Side-chain replacements in a minibinder against a bacterial DUF2255 family protein

The target, a bacterial protein of the DUF2255 family, has the sequence: MAEWTTAELADVGQADELRVASSRADGSLRPFVTIWVVRAGDDLYIRSAYGPENGWFRRALASGQGRIRAGGVEKDVTFEQVGAEVADAVDAAYHAKYDRYGPRIVNTVVGAGQELTTIRLLPREA

The starting design, a minibinder of 76 residues, has the sequence: DMEYVKLFKDMSYDEMAEYAEKNGIDLEELIKRLKKVKKKMSAKKYPDEHDALVGVIWRLEILLELQRRKNGKINQ

The two are predicted to dock like this:
């Protein structure tokens, strides 16, 4: 079972941005897009600021697999949609990391409805 | 305007901020123009280009907010 190392959690969790790419059916990667990322506990989470119909988000869930780049870490991942059971912890992590950007921006990734837009990143070994 | 998407998509926030300052780019106006491009672009026909455009708009809105907070608190 692949897990994030302590160093990976620290490096990705402290990186201001994460680049994410979903896999196509033939296994190739779509181009990377830049988003936010948070660490909560021993897990890494991403959210779609523009909602569940946003293209990168829909394709990530549809393929279930892709790759991330953040904080010097580059890793193949599985995208796992998660819901209410982690929502408060993930909200808190976004606030802790990004409140310096102000509530206008942070409110796009926290609060009611974000259970529809939350993905847990699971590391995959080559 | 899509030249900005290609330019910025691979930059860090610091690189984007430096480029915008050096070139006198009005971030609010650029965001408005890019949102118009987004409205005209078919996400179905151009999914990767649409994703890149949406991503750069998001990052520019963040950069604009960071600049506003700096200017509103610290006039340096």
């Amino acid at each position: 079972m692949a897990e994030w190392t302590t160093a990976e959690l620290a490096d990705v969790g402290q990186a201001d941005e994460l680049r994410v790419a979903s896999s196509r059916a033939d296994g190739s990667l779509r181009p990377f897009v830049t988003i936010w990322v948070v660490r909560a506990g021993d897990d890494l989470y991403i959210r779609s600021a523009y909602g569940p119909e946003n293209g990168w988000f829909r394709r990530a869930l549809a393929s279930g697999q892709g790759r991330i780049r953040a904080g010097g870490v580059e890793k193949d991942v599985t995208f796992e949609q998660v819901g209410a059971e982690v929502a408060d912890a993930v909200d808190a992590a976004y606030h802790a990391k990004y409140d310096r950007y102000g509530p206008r921006i942070v409110n796009t990734v926290v609060g009611a409805g974000q259970e529809l837009t939350t993905i847990r990143l699971l590391p995959r070994e080559a | 305007d899509m030249e900005y998407v290609k330019l910025f998509k691979d930059m860090s926030y610091d690189e984007m901020a430096e480029y915008a300052e050096k070139n006198g780019i009005d971030l609010e106006e650029l965001i408005k123009r890019l949102k118009k491009v987004k409205k005209k672009m078919s996400a179905k026909k151009y999914p990767d280009e649409h994703d890149a455009l949406v991503g750069v708009i998001w990052r520019l809105e963040i950069l604009l907010e960071l600049q506003r907070r700096k200017n509103g608190k610290i006039n340096q």

The site on the target combines nonpolar and charged surfaces. Target residues V33, T34 and I35 lie on a strand, W36, A49 and Y50 in loops, and W56, Y101 and I105 in helices. The charged groups are mostly arginines (R19, R24, R30, R59, R100 and R104), with D16 and E17 supplying an acidic patch.

The starting binder meets this site mainly through helix 4, from D48 to R69. Binder K9 and D10 in helix 1 also reach target R19, and binder Y13 in helix 2 lies against the acidic patch.

However plausible they look, all structures and binding effects described here are computed predictions, not measurements. Each step makes a replacement in the incumbent, the best design so far.

Step 1. The replacement G55I falls in binder helix 4, where the glycine makes no lasting contact with the target. The change seems to help predicted binding, and the variant becomes the incumbent. The new isoleucine rests against target V33 and W56. Elsewhere, the backbone of binder K9 gains a hydrogen bond to target T34, and binder D51 settles against the target's own G55. The likely reason for the gain is that a nonpolar side chain now covers surface around target V33 that glycine, having no side chain, leaves open. Replacing a flexible glycine may also steady the helix.

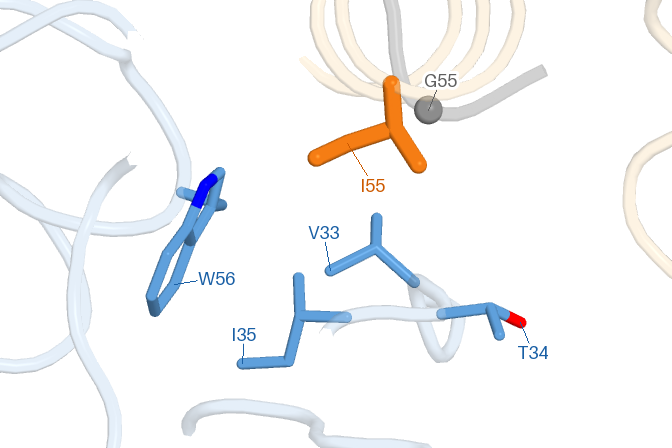
The G55I replacement, with the old residue in gray, the new side chain in orange and target V33, T34, I35 and W56 in blue. The close-ups each come from a single predicted structure, whose polar contacts are dashed; the discussion ignores those that don't recur across predictions.

Step 2. E18K reverses a charge in binder helix 2, at a glutamate with no steady partner on the target. Benchmarked against the incumbent, the variant ranks about equally for predicted binding and is not kept. The lysine finds no partner either, which probably explains why the sign of the charge matters so little.

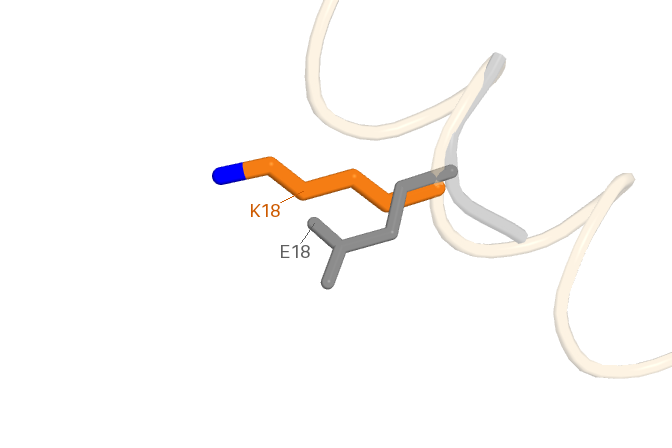
Binder replacement E18K, with no target residue near enough to be drawn.

Step 3. In helix 4, binder D51 touches target G55 and W56, hydrogen-bonds to the backbone of W56 and forms a salt bridge with target R59. The binder is altered by D51H. Its predicted grip on the target is thereby greatly loosened, and the aspartate stays. Histidine preserves the contacts with target G55 and W56, including the backbone hydrogen bond, and even touches and hydrogen-bonds to target R59. The salt bridge is gone, however, as is a hydrogen bond from the backbone of binder P47 to that arginine. A largely neutral hydrogen-bonding group appears to be a poor substitute for a negative charge here.

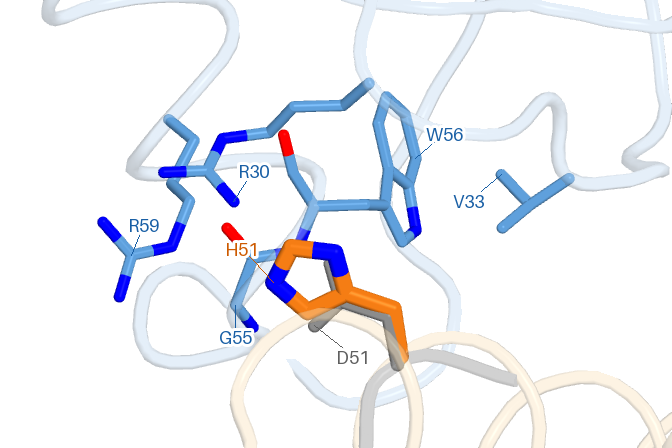
Binder replacement D51H, shown with target R30, V33, G55, W56 and R59.

Step 4. D51Y puts a tyrosine in place of the same aspartate, the partner of target G55, W56 and R59. With D51Y, the binder may well bind the target far less avidly, according to the prediction, and the incumbent stands. The variant cannot be placed reliably on the target, so there are no new contacts to interpret. Lost charge and added bulk are plausible causes, but remain conjecture.

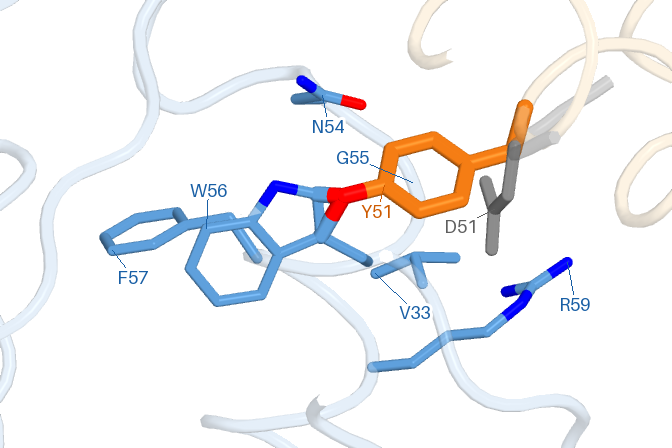
Binder replacement D51Y, shown with target V33, N54, G55, W56, F57 and R59.

Step 5. D10E lengthens an acidic side chain in binder helix 1, where the aspartate holds target R19 through a salt bridge and a backbone hydrogen bond. The change seems to do next to nothing for predicted binding, and D10 is retained. Glutamate reproduces both interactions, presumably because it and the arginine are flexible enough to absorb the extra length.

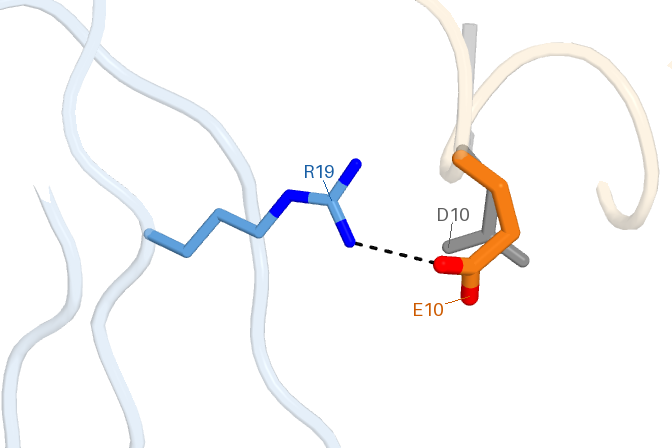
Binder replacement D10E beside target R19.

Step 6. E65A shortens a residue of binder helix 4 that forms a salt bridge with target R104 and lies against target I105. Set against the incumbent, the variant ranks about level in computed binding and is not adopted. Alanine still touches I105 but cannot pair with R104. This salt bridge seems to contribute little on balance, as is common where water competes for the charges.

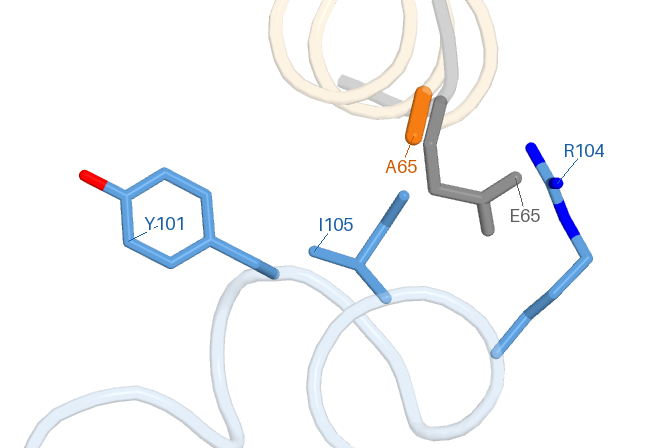
Binder replacement E65A, shown with target Y101, R104 and I105.

Step 7. The binder is altered by D51L, which puts a nonpolar side chain where aspartate engages target R59 and the backbone of target W56. Its modelled hold on the target is thereby much weakened, and the variant is dropped. Leucine lies against target V33 and W56 but makes neither polar interaction. Binder D48 gains a salt bridge with target R59 while losing that with R24, and the backbone hydrogen bonds from binder K9 to target T34 and from binder P47 to target R59 disappear. Leucine is branched much like aspartate, so the result suggests that the position needs the carboxylate itself.

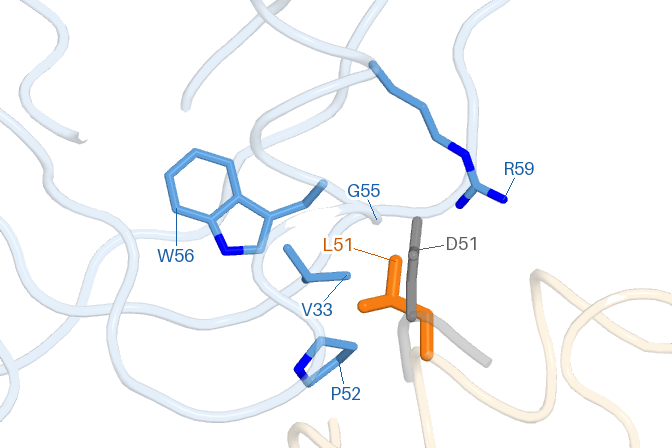
Binder replacement D51L, shown with target V33, P52, G55, W56 and R59.

Step 8. R69Q removes a positive charge late in binder helix 4, where the incumbent's arginine leans on target Y101 and G102. With R69Q, the binder is expected to bind the target much as before, so the incumbent is unchanged. Glutamine stays against target Y101 and hydrogen-bonds to the backbones of target R100 and Y101. These bonds may do little more than replace those the same groups would make with water.

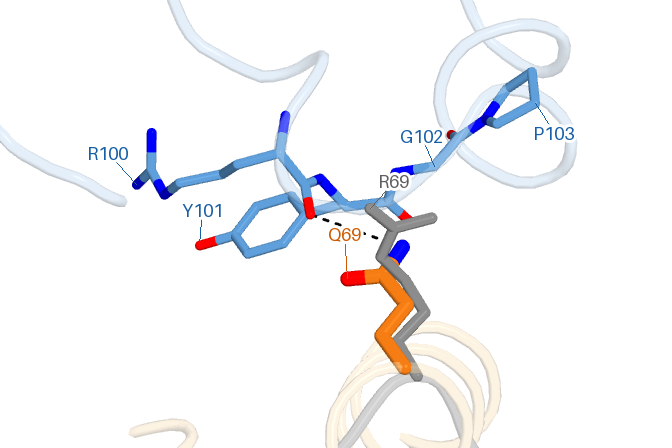
Binder replacement R69Q, shown with target R100, Y101, G102 and P103.

Step 9. I55L exchanges the binder isoleucine that contacts target V33 and W56 for its isomer. The change appears to make little difference to predicted binding, and isoleucine remains. Leucine touches the same residues and also reaches target I35. This nonpolar patch seems indifferent to where the side chain branches.

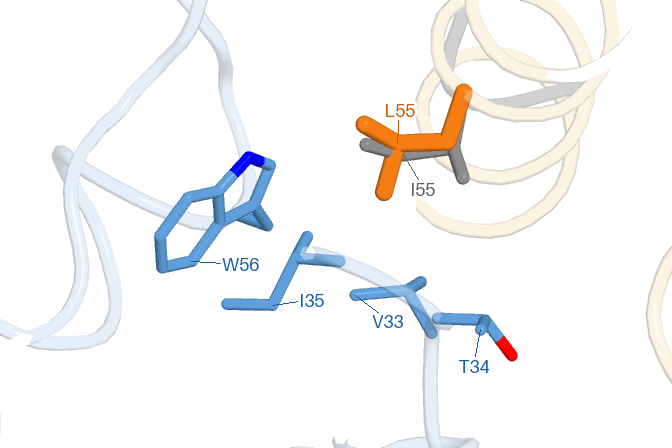
Binder replacement I55L, shown with target V33, T34, I35 and W56.

Step 10. R69M places an uncharged, flexible side chain where the binder's arginine meets target Y101 and G102. Compared with the incumbent, the variant ranks about the same for predicted binding and is set aside. Methionine keeps only the contact with Y101. Since arginine, glutamine and methionine all touch that tyrosine and fare alike, neither charge nor hydrogen bonding appears decisive here.

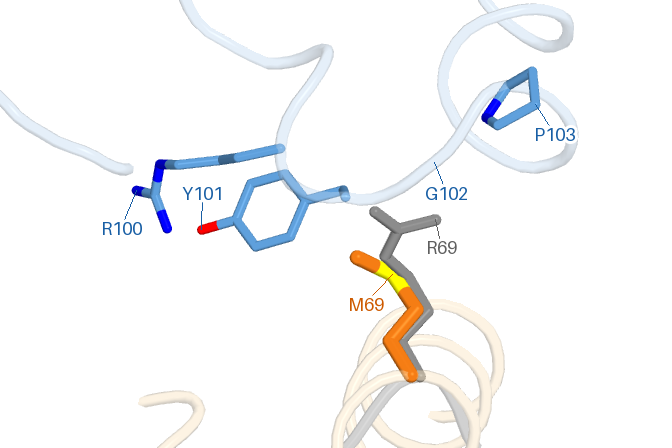
Binder replacement R69M, shown with target R100, Y101, G102 and P103.

Step 11. Binder P47, early in helix 4, hydrogen-bonds through its backbone to target R59. The binder is altered by P47E. Its computed grip is thereby left about as it was, and proline is kept. Glutamate retains the backbone bond, lies along target R59 and forms salt bridges with target R30 and R59. The contacts alone do not explain the absence of a gain. The cost of desolvating and ordering the glutamate may offset them.

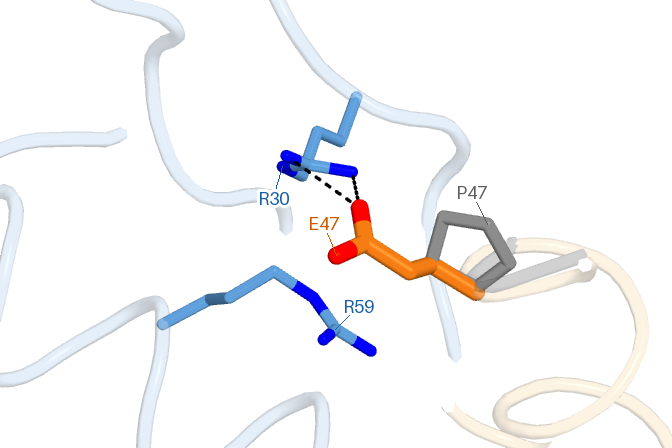
Binder replacement P47E beside target R30 and R59.

Step 12. I55V trims a carbon from the binder side chain that rests on target V33 and W56. With I55V, the modelled binder may well bind just about as before, and the incumbent keeps isoleucine. Valine contacts target V33 and T34 but no longer W56. Isoleucine, leucine and valine all touch V33, which suggests that covering this part of the strand, or simply displacing glycine, matters more than reaching the tryptophan.

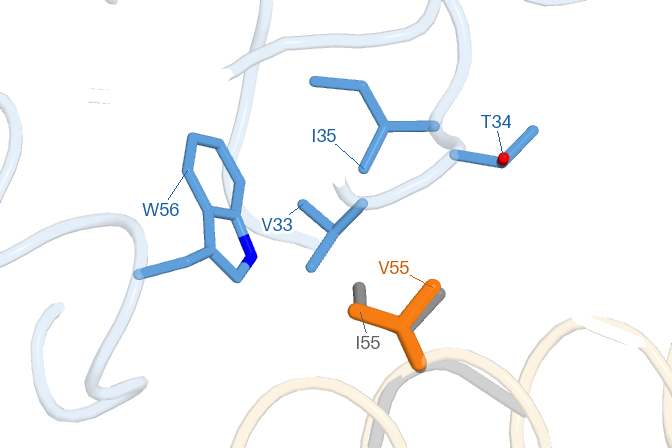
Binder replacement I55V, shown with target V33, T34, I35 and W56.

Step 13. D10Q neutralizes the helix 1 residue that has both a salt bridge and a backbone hydrogen bond with target R19. The change seems neither to help nor to hurt predicted binding, and it is not carried forward. Glutamine loses the salt bridge but keeps the backbone bond, as any of the residues tried here can. The charge at binder position 10 therefore looks dispensable, in contrast to that at position 51.

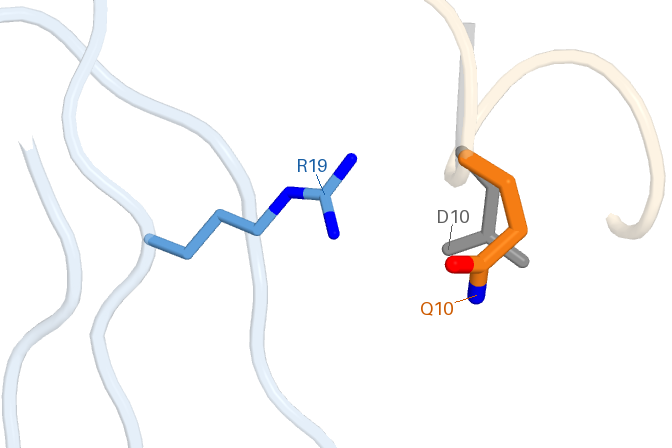
Binder replacement D10Q beside target R19.

Step 14. Y13L alters binder helix 2, where the incumbent's tyrosine hydrogen-bonds to target E17 and W36 and presses against target E17 and Y101. Benchmarked against the incumbent, the variant ranks higher for predicted binding and takes its place, carrying both G55I and Y13L. Leucine stays against target Y101 and hydrogen-bonds to E17 through its backbone. Binder E61 gains a salt bridge with target R104, while binder K9 loses its bond to target T34 and binder R69 leaves target Y101. The smaller side chain may fit better beside Y101, with no hydroxyl to desolvate, but the mixed gains and losses do not single out a cause.

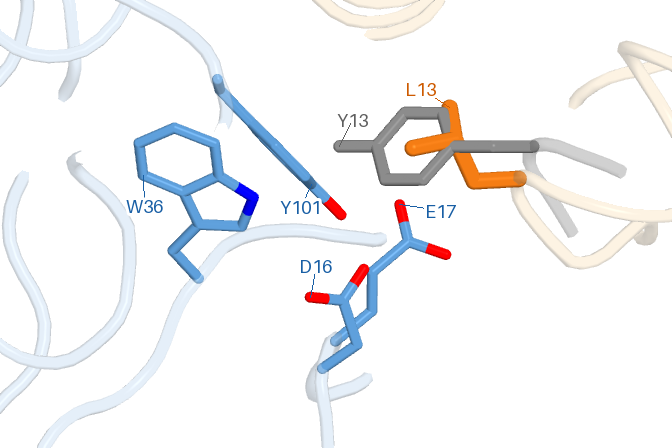
Binder replacement Y13L, shown with target D16, E17, W36 and Y101.

Step 15. In the new incumbent, binder D51 still contacts target G55, bonds to the backbone of target W56 and pairs with target R59. The binder is altered by D51Y. Its predicted grip is thereby sharply loosened, and the variant is discarded. This time the tyrosine can be placed, lying against target V33, G55 and W56 without the hydrogen bond or the salt bridge. Binder V54 gains contact with target Y50, and binder R69 parts from target G102. As with leucine, nonpolar contact apparently cannot repay the loss of the carboxylate.

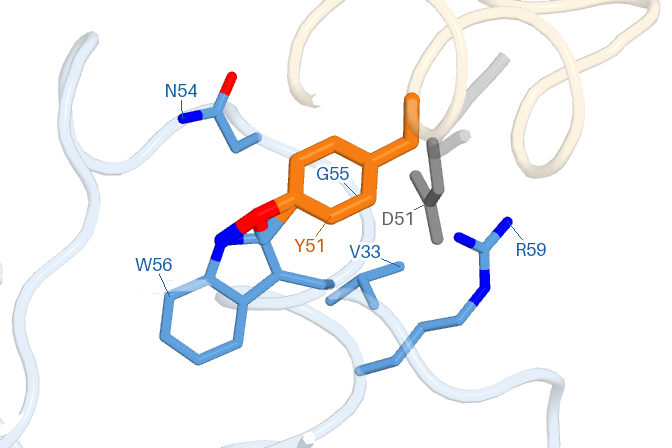
Binder replacement D51Y, shown with target V33, N54, G55, W56 and R59.

Step 16. E18K is now made alongside L13, at a helix 2 glutamate that still has no persistent contact with the target. With E18K, the binder is predicted to bind about as avidly as before, and glutamate stays. The lysine again engages nothing, consistent with a position outside the interface.

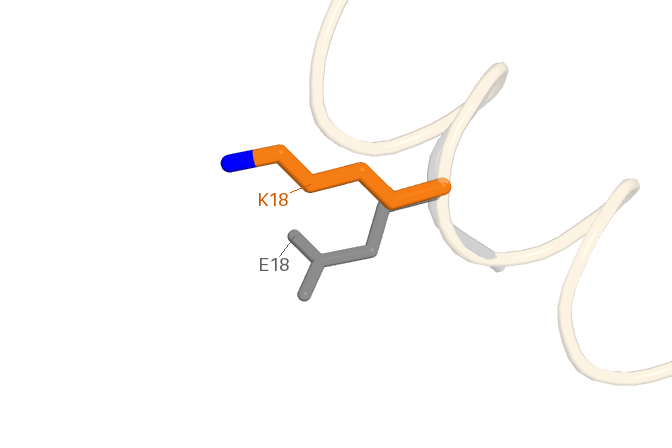
Binder replacement E18K, with no target residue within drawing distance.

Step 17. E49S removes a charge from binder helix 4, at a glutamate that makes no regular contact with the target. The change seems to leave computed binding where it was, and the incumbent stands. Serine makes no such contact either. Although the adjacent binder D48 pairs with target R24 and R30, an acid that is merely near those pairs in sequence appears to add little.

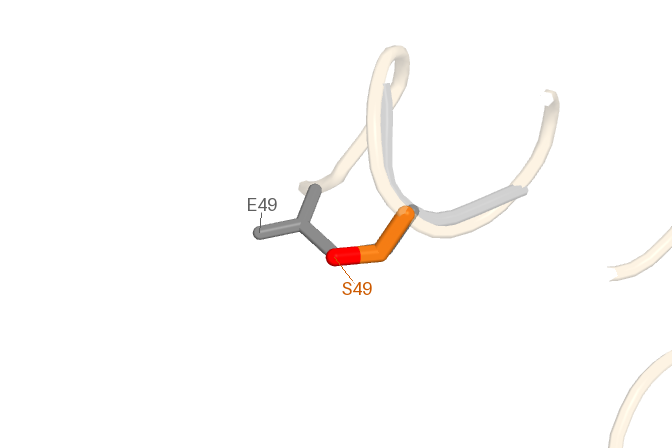
Binder replacement E49S, with no target residue close enough to appear.

Step 18. I62T introduces a smaller, more polar residue in binder helix 4, where isoleucine nestles among target W36, Y101 and I105. Judged against the incumbent, the variant ranks about equally for predicted binding and is not retained. Threonine keeps Y101 and I105 but loses W36. Binder W58 now reaches target I105, binder E65 shifts its packing from target I105 to R104, and binder E61 trades its salt bridge with target R104 for a hydrogen bond to target Y50. These adjustments may compensate for the smaller side chain.

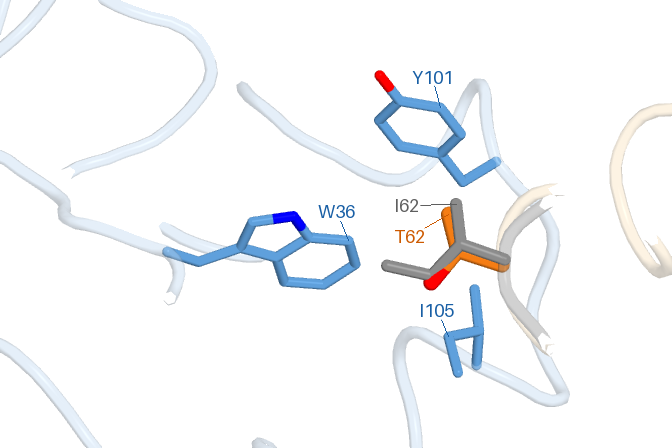
Binder replacement I62T, shown with target W36, Y101 and I105.

The best design overall is the incumbent established in step 14, with G55I and Y13L. It ranks far above the starting design for predicted binding, and its interface is modelled with confidence.

Its sequence is: DMEYVKLFKDMSLDEMAEYAEKNGIDLEELIKRLKKVKKKMSAKKYPDEHDALVIVIWRLEILLELQRRKNGKINQ

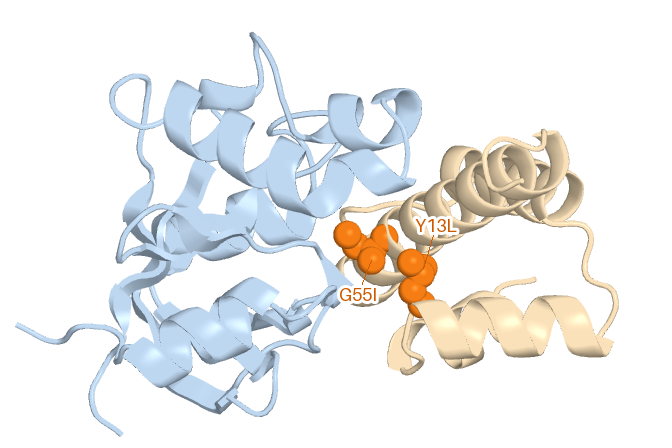
The whole final complex, with the target in pale blue, the binder in pale orange and the side chains that differ from the start as orange spheres.

The predictions favor, above all, keeping aspartate at binder position 51, where it can pair with target R59 and hydrogen-bond to the backbone of target W56. They favor an aliphatic side chain at binder position 55 against target V33, with isoleucine, leucine and valine serving about equally, and leucine over tyrosine at binder position 13 beside target Y101.

The modelled interface also rests on binder D48 with target R24 and R30, binder R59 with target E17, and binder L66 against target Y101. Binder W58 lies among target I35, W36, A49 and Y50 and hydrogen-bonds to target T108. An acid, a base, an aliphatic residue and a large aromatic respectively suit these places, although no step tests them. Binder positions 10, 18, 47, 49, 62, 65 and 69 tolerate the replacements tried, and extra salt bridges or hydrogen bonds there bring no predicted gain. What the predictions advise against is glycine at binder position 55, tyrosine at 13 and, most strongly, exchanging the aspartate at 51 for histidine, leucine or tyrosine.